Reading the interface of a nanobody designed against filamentous hemagglutinin

Our starting design is a 112-residue nanobody, modelled against filamentous hemagglutinin from Gammaproteobacteria, possibly a single domain of that protein.

Target: MSASAAEHVQEGQVWHYQTRAGEESSQLYIVQIDRHEKLGPIYHIALDGLKLRNPNIEGGLQTDLPHLPIGEAALQSSVTQLISSGAPMPDVSEGYGHWKAAFDAGEGGIFTIPVGQAVGYIEEIVNQ

Starting nanobody: EVQLVESGGGLVQAGGSLRLSCVASGITSNLYFVAWYRQPPGNERDWVATIFDGLPYYADSVKGRFTVSRDNAKNTLYLQMNSLEPEDTATYYCWDGLHNIWGQGTLVTVSS

Computed backbone of the complex, before any changes:
């Protein structure tokens, strides 16, 4: 078995990934990895370089997604090439804290679909 | 793996009410990002209502008449439909956005 990109995923890494059309410059940051007994690794990632339409922000265009919780298989299907290690990480603490509270209450979850698809669904929600 | 099973569809008179249920099963289905869609006969699937991060969202056509809710202890998503109109006739589907999983659908027929 040849090593896949996701076998080497570590906190502090920045990756290229399979983006939505028009967002090819977007980069994926591995900010934090939690270990869960049932779900396995939970990757808390951030994205920059987006063109996410969001009427709730100034200018209507969101260029970053500061926190997205995703499972290992979905991350593996998304990442393509390691850009760097040990990079300064975006601050995800607000989004992570909100997610963690819901998750611990049994009301949260993690994405198991590719990152680009998740971004698309999030865009749909913020325009609802 | 996550599975969704809808129930509660049937024939109802205009002006009536109906409650749909969607029971989720699987390791990670906590109803965090879930929605109802409907497909009227011969038409595309339309969004109806969503729960995302505990907050409900509704299509304009159903606001004030439909209520989406969840019971995490039963792992069940509900759609309470009041003041039903013939235009609400459709197959209603439950969807989980974390996993992109659809239920089989439950048919609602509203007669005039």

Numbering runs sequentially along each chain, without an antibody scheme. The nanobody's CDR1 and CDR3 loops meet a target loop running from G106 to I113, and also reach the target's helical Y121. CDR2 lies against the target's I125, Q128 and H98.

Every structure and binding effect here is a model's prediction, and none is an experimental finding. Each candidate carries substitutions in the nanobody and is compared with the baseline, the best design so far.

What does T50I + L98M do? In CDR2, T50 touches the target's I125. In CDR3, L98 lies along the target's G109, I110 and F111, with a backbone hydrogen bond to T112.

Result: Predicted affinity is far lower. The model cannot place this candidate reliably, so there are no new contacts to read, and either substitution could be responsible.

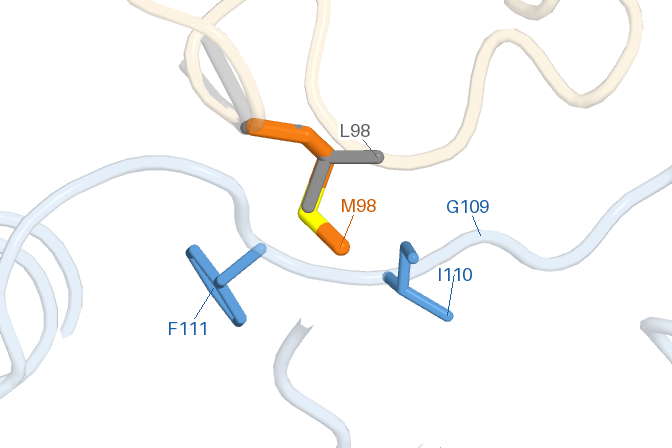
L98M beside target G109, I110 and F111, with the old side chain gray, the new one orange and target residues blue. Each close-up shows one of several predicted models, with close polar atoms joined by dashes; the description keeps to bonds found in a majority of the models.

Can CDR2 take an extra hydroxyl, as in F52Y? The phenylalanine rests against the target's I125.

Result: The predicted effect is about neutral, and the baseline stays. Tyrosine keeps the same contact, which suggests that the shared ring does the work.

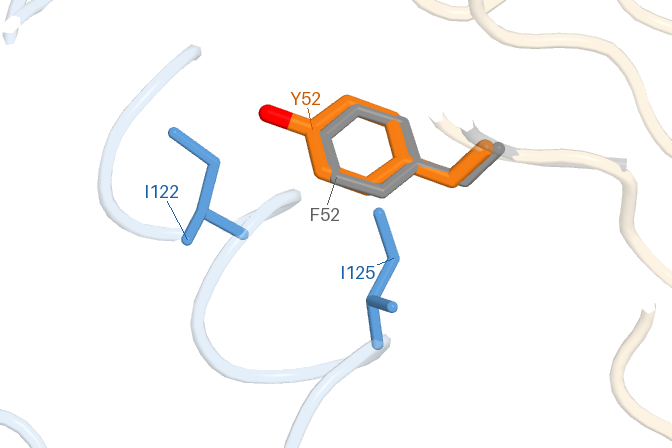
F52Y with target I122 and I125.

How does N30F fare? In CDR1, N30 touches the target's G106 and E107 and hydrogen-bonds to the backbone of G108.

Result: The candidate is much less likely to bind, by the model. F30 finds no stable contact. The framework's R70 and N72 reach the target's E107, but the nanobody's H99 loses its hydrogen bond to target T112. A bulky ring probably fits poorly against this exposed backbone.

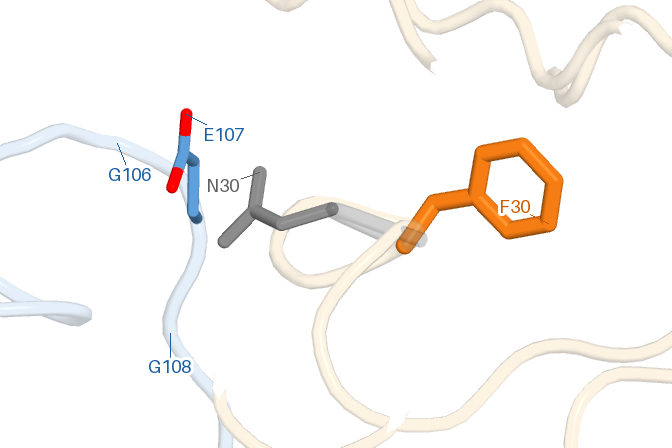
N30F with target G106, E107 and G108.

What about phenylalanine in CDR3, with N100F? N100 both touches and hydrogen-bonds to the target's Y121.

Result: The predicted effect is strongly negative, and no dependable binding arrangement emerges. Phenylalanine cannot make that hydrogen bond, and it may also be too large for the space.

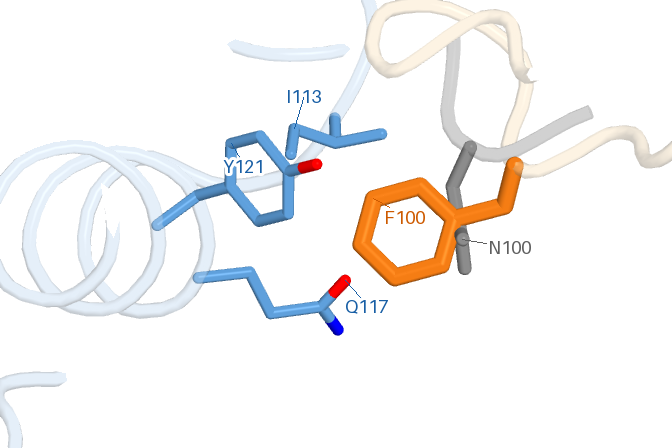
N100F with target I113, Q117 and Y121.

Suppose two side chains shrink, in I27V + L98V? I27, in CDR1, grazes the target's K38 and L39, while L98 covers its G109 to F111 and bonds to the T112 backbone.

Result: Predicted affinity is much lower, with the docking left uncertain. Valine is shorter and branches closer to the backbone than leucine, which might spoil the fit at 98, though I27V could contribute.

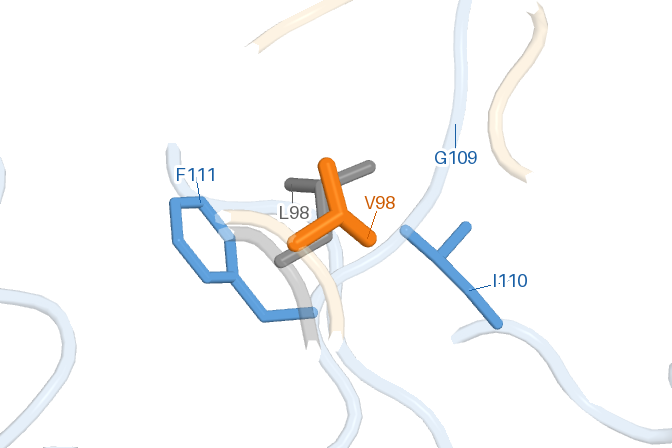
L98V, laid onto the baseline's pose, with target G109, I110 and F111.

What follows from N30P + F33W, both in CDR1? N30 holds the target's G106 to G108 stretch, and F33 sits against its F111, Y121 and I125.

Result: By the model, binding is far less likely, and no trustworthy complex forms. Proline could distort the loop, or tryptophan could overfill the hydrophobic patch.

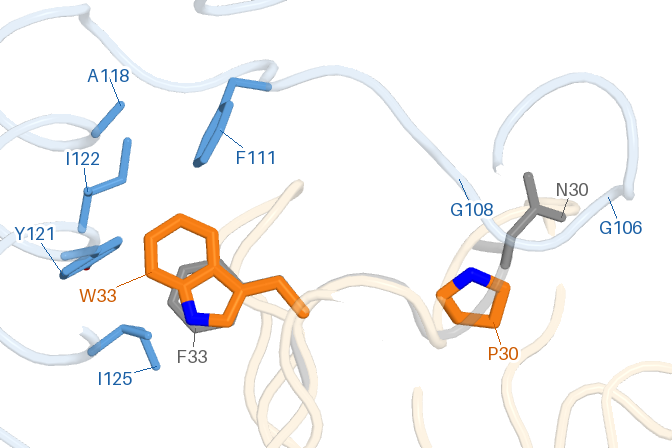
N30P + F33W, laid onto the baseline's pose, with target G106, G108, F111, Y121 and I125 among the residues drawn.

And N30S by itself? It shortens the side chain that touches the target's G106 and E107 and bonds to G108.

Result: Predicted affinity is higher, and N30S enters the baseline. Serine only brushes the target's G108 and G109, so the contacts do not explain the gain. Evidently the model can do without that hydrogen bond.

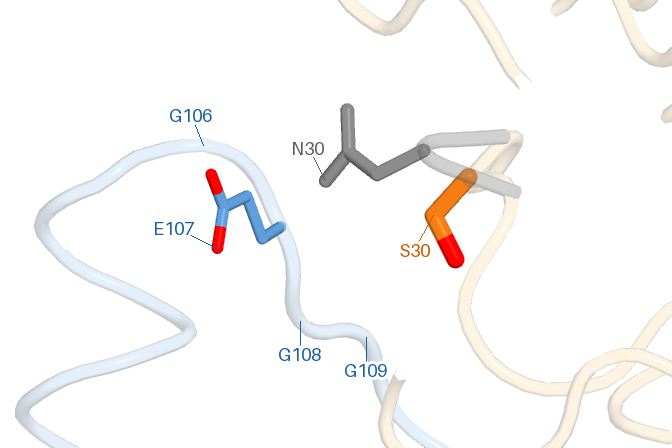
N30S with target G106, E107, G108 and G109.

Where does T50V + G97A lead? T50 started out against the target's I125, and G97, in CDR3, lightly touches its F111, I113 and Y121.

Result: The predicted effect is large and negative, and the nanobody has no convincing placement. Losing the hydroxyl at 50 or adding a methyl at 97 might each be the cause.

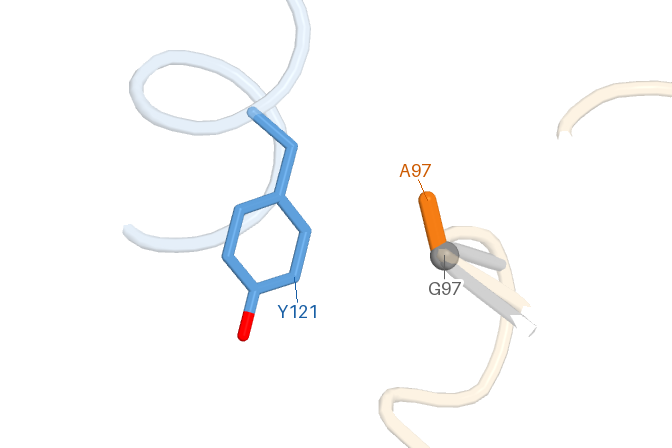
G97A with target Y121.

How does the interface respond to F33L + N100G? F33 spans the target's F111, Y121 and I125, and N100 hydrogen-bonds to that same Y121.

Result: Predicted affinity is far lower. L33 keeps the target's F111 and I125 but misses Y121, and G100 only skims I113 and Y121. The nanobody's T50 gains a hydrogen bond to target Q128, while its Y57 leaves target I125. Both substitutions loosen the hold on Y121, a plausible reason for the loss.

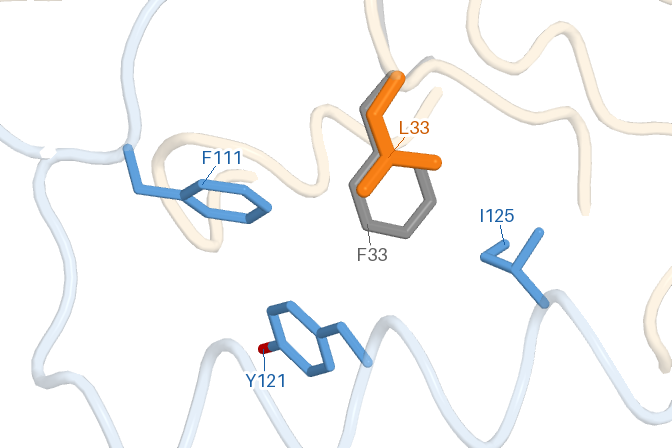
F33L with target F111, Y121 and I125.

What should we expect of Y32F + N100D? Y32, in CDR1, leans on the target's G108, and N100 offers an amide to its Y121.

Result: This candidate is more likely to bind, by the model, and both substitutions carry forward. F32 still meets the target's G108. D100 keeps the interactions with Y121 and adds a hydrogen bond to the target's Q117. A carboxylate can accept hydrogen bonds from both side chains, which may explain the gain, but Y32F could share the credit.

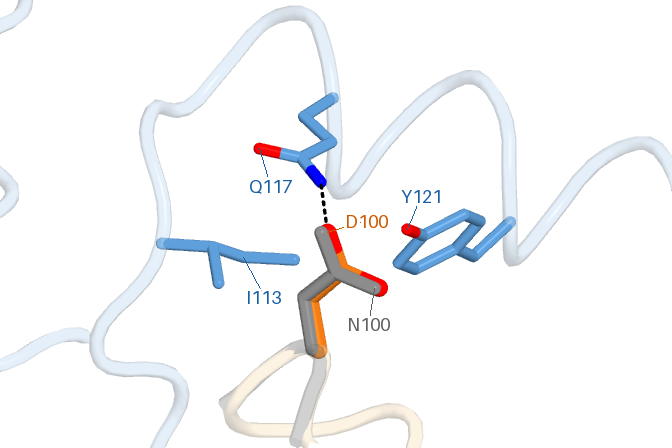
N100D with target I113, Q117 and Y121.

What happens with F33V alone? The ring being replaced lies against the target's F111, Y121 and I125.

Result: Binding becomes much less likely in the model, which settles on no reliable arrangement. Valine is hydrophobic too, but probably too short to bridge the target's loop and helix.

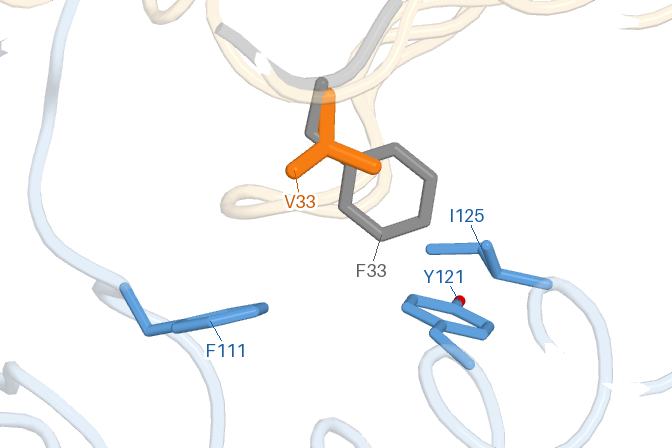
F33V, laid onto the baseline's pose, with target F111, Y121 and I125.

What do larger aromatics bring, in Y57W + L98Y? Y57, in CDR2, touches the target's I125 and Q128, and L98 lines its G109 to F111, bonded to the T112 backbone.

Result: The predicted effect is strongly negative. W57 keeps I125 but loses Q128, while Y98 retains the leucine's contacts and shows further hydrogen bonding to T112. The nanobody's F32 and T50 pick up the target's E107 and Q128, respectively, and its I27 leaves target K38. These modest shifts do not account for so large a drop.

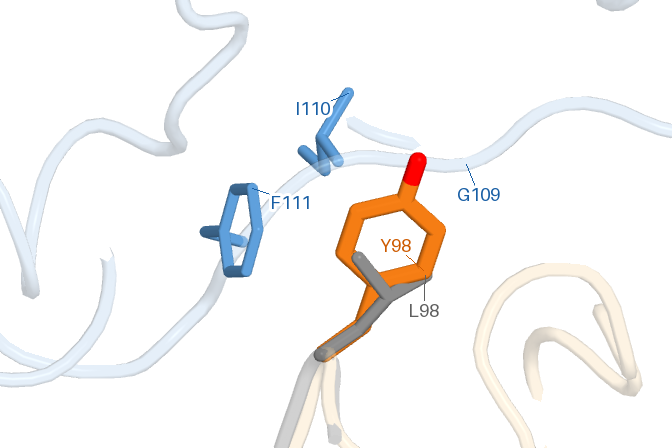
L98Y with target G109, I110 and F111.

How about T28N + S30N, which returns position 30 to its original residue? In CDR1, T28 touches the target's L39, and S30 sits at the edge of its G108 and G109.

Result: Predicted affinity is higher, and the pair joins the baseline. N28 keeps L39 and hydrogen-bonds to the target's I110 backbone, while N30 recovers G106, E107 and the bond to G108. The nanobody's I27 settles against target L39, and its R70 and N72 engage target E107 through a salt bridge and a hydrogen bond. Amides plausibly suit this exposed backbone. Since serine earlier outperformed asparagine, the preference at 30 may depend on the surrounding residues.

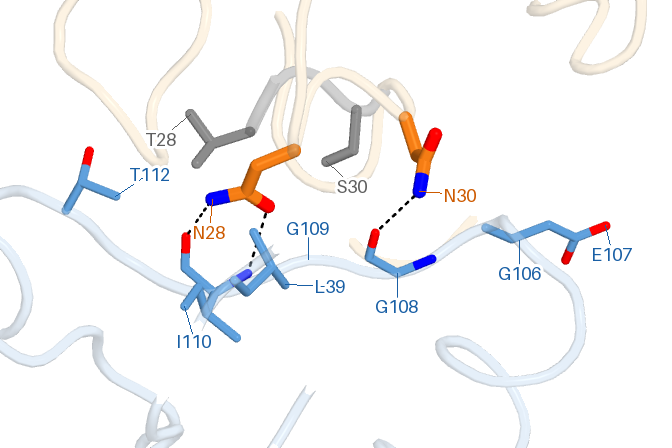
T28N + S30N with target L39, G106 to I110, and T112.

What comes of N30H + H99L? N30 is bonded to the target's G108 backbone and touches G106 and E107, while H99, in CDR3, contacts and hydrogen-bonds to the target's T112.

Result: Predicted affinity is much lower, and the complex cannot be modelled with confidence. Leucine has no polar group for T112 and histidine adds bulk at 30, so either may be at fault.

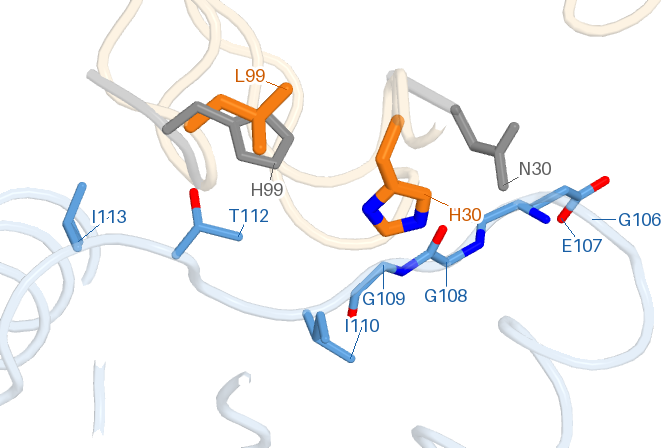
N30H + H99L, laid onto the baseline's pose, with target G106 to I110, T112 and I113.

What does G97W make of the space near the target's F111, I113 and Y121? Glycine has only faint contact with them.

Result: The model rates binding far less likely and finds no secure placement. Tryptophan may crowd the interface, or CDR3 may need glycine's backbone freedom. Either would fit the earlier loss with the pair containing G97A.

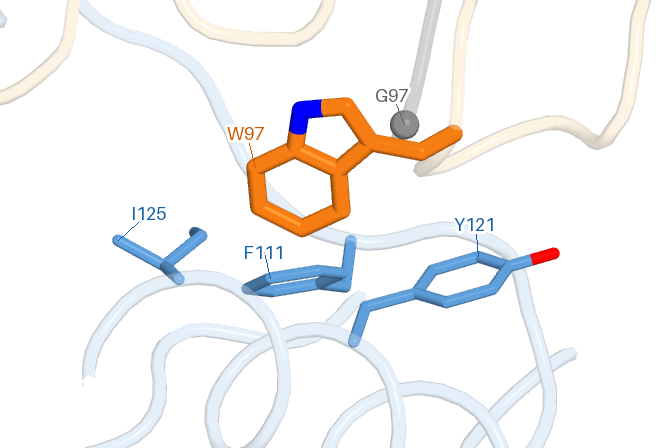
G97W, laid onto the baseline's pose, with target F111, Y121 and I125.

How does F32Y + L98A compare? F32 touches the target's G108, and L98 covers its G109 to F111 while hydrogen-bonding to T112.

Result: The predicted effect is heavily negative. Y32 spreads over the target's P69, W99, G108, G109 and F111, and the nanobody's F52 also reaches F111. A98 keeps F111 and a backbone bond to T112 but gives up G109 and I110. In CDR1, I27 loses target L39, N28 its bond to I110, and N30 its contact with G106. Removing leucine's bulk may let the loops shift, although F32Y is not separately tested.

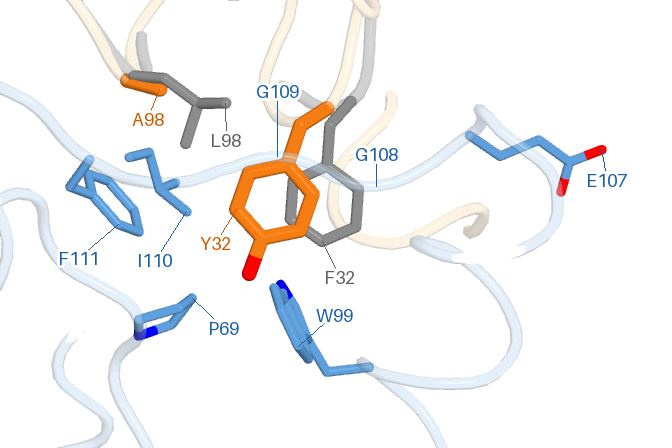
F32Y + L98A with target P69, W99 and E107 to F111.

The best design overall carries T28N + Y32F + N100D, with position 30 back at asparagine. Its predicted affinity is far higher than the starting design's, and its interface is modelled with confidence.

Final nanobody: EVQLVESGGGLVQAGGSLRLSCVASGINSNLFFVAWYRQPPGNERDWVATIFDGLPYYADSVKGRFTVSRDNAKNTLYLQMNSLEPEDTATYYCWDGLHDIWGQGTLVTVSS

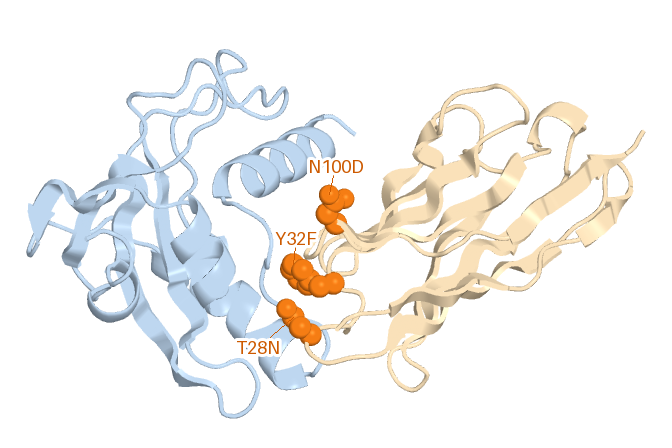
The whole final complex, with the target pale blue, the nanobody pale orange and side chains that differ from the start as orange spheres.

So what does this target want? At its hydrophobic patch of F111, Y121 and I125, the predictions favor the nanobody's F33, supported by W95 and by either phenylalanine or tyrosine at 52. Along the target's G106 to T112 loop, they favor compact polar residues at nanobody positions 28 and 30, with F32, L98 and H99 alongside and R70 and N72 facing target E107. Beside the target's Q117 and Y121, they favor a small hydrogen-bond acceptor, the nanobody's D100.

The predictions disfavor bulky rings at nanobody positions 30, 97 and 100, and a short side chain at 33. Every candidate that replaces T50 or L98 also fares much worse in the model, but always with a second substitution, so keeping those residues is the cautious choice.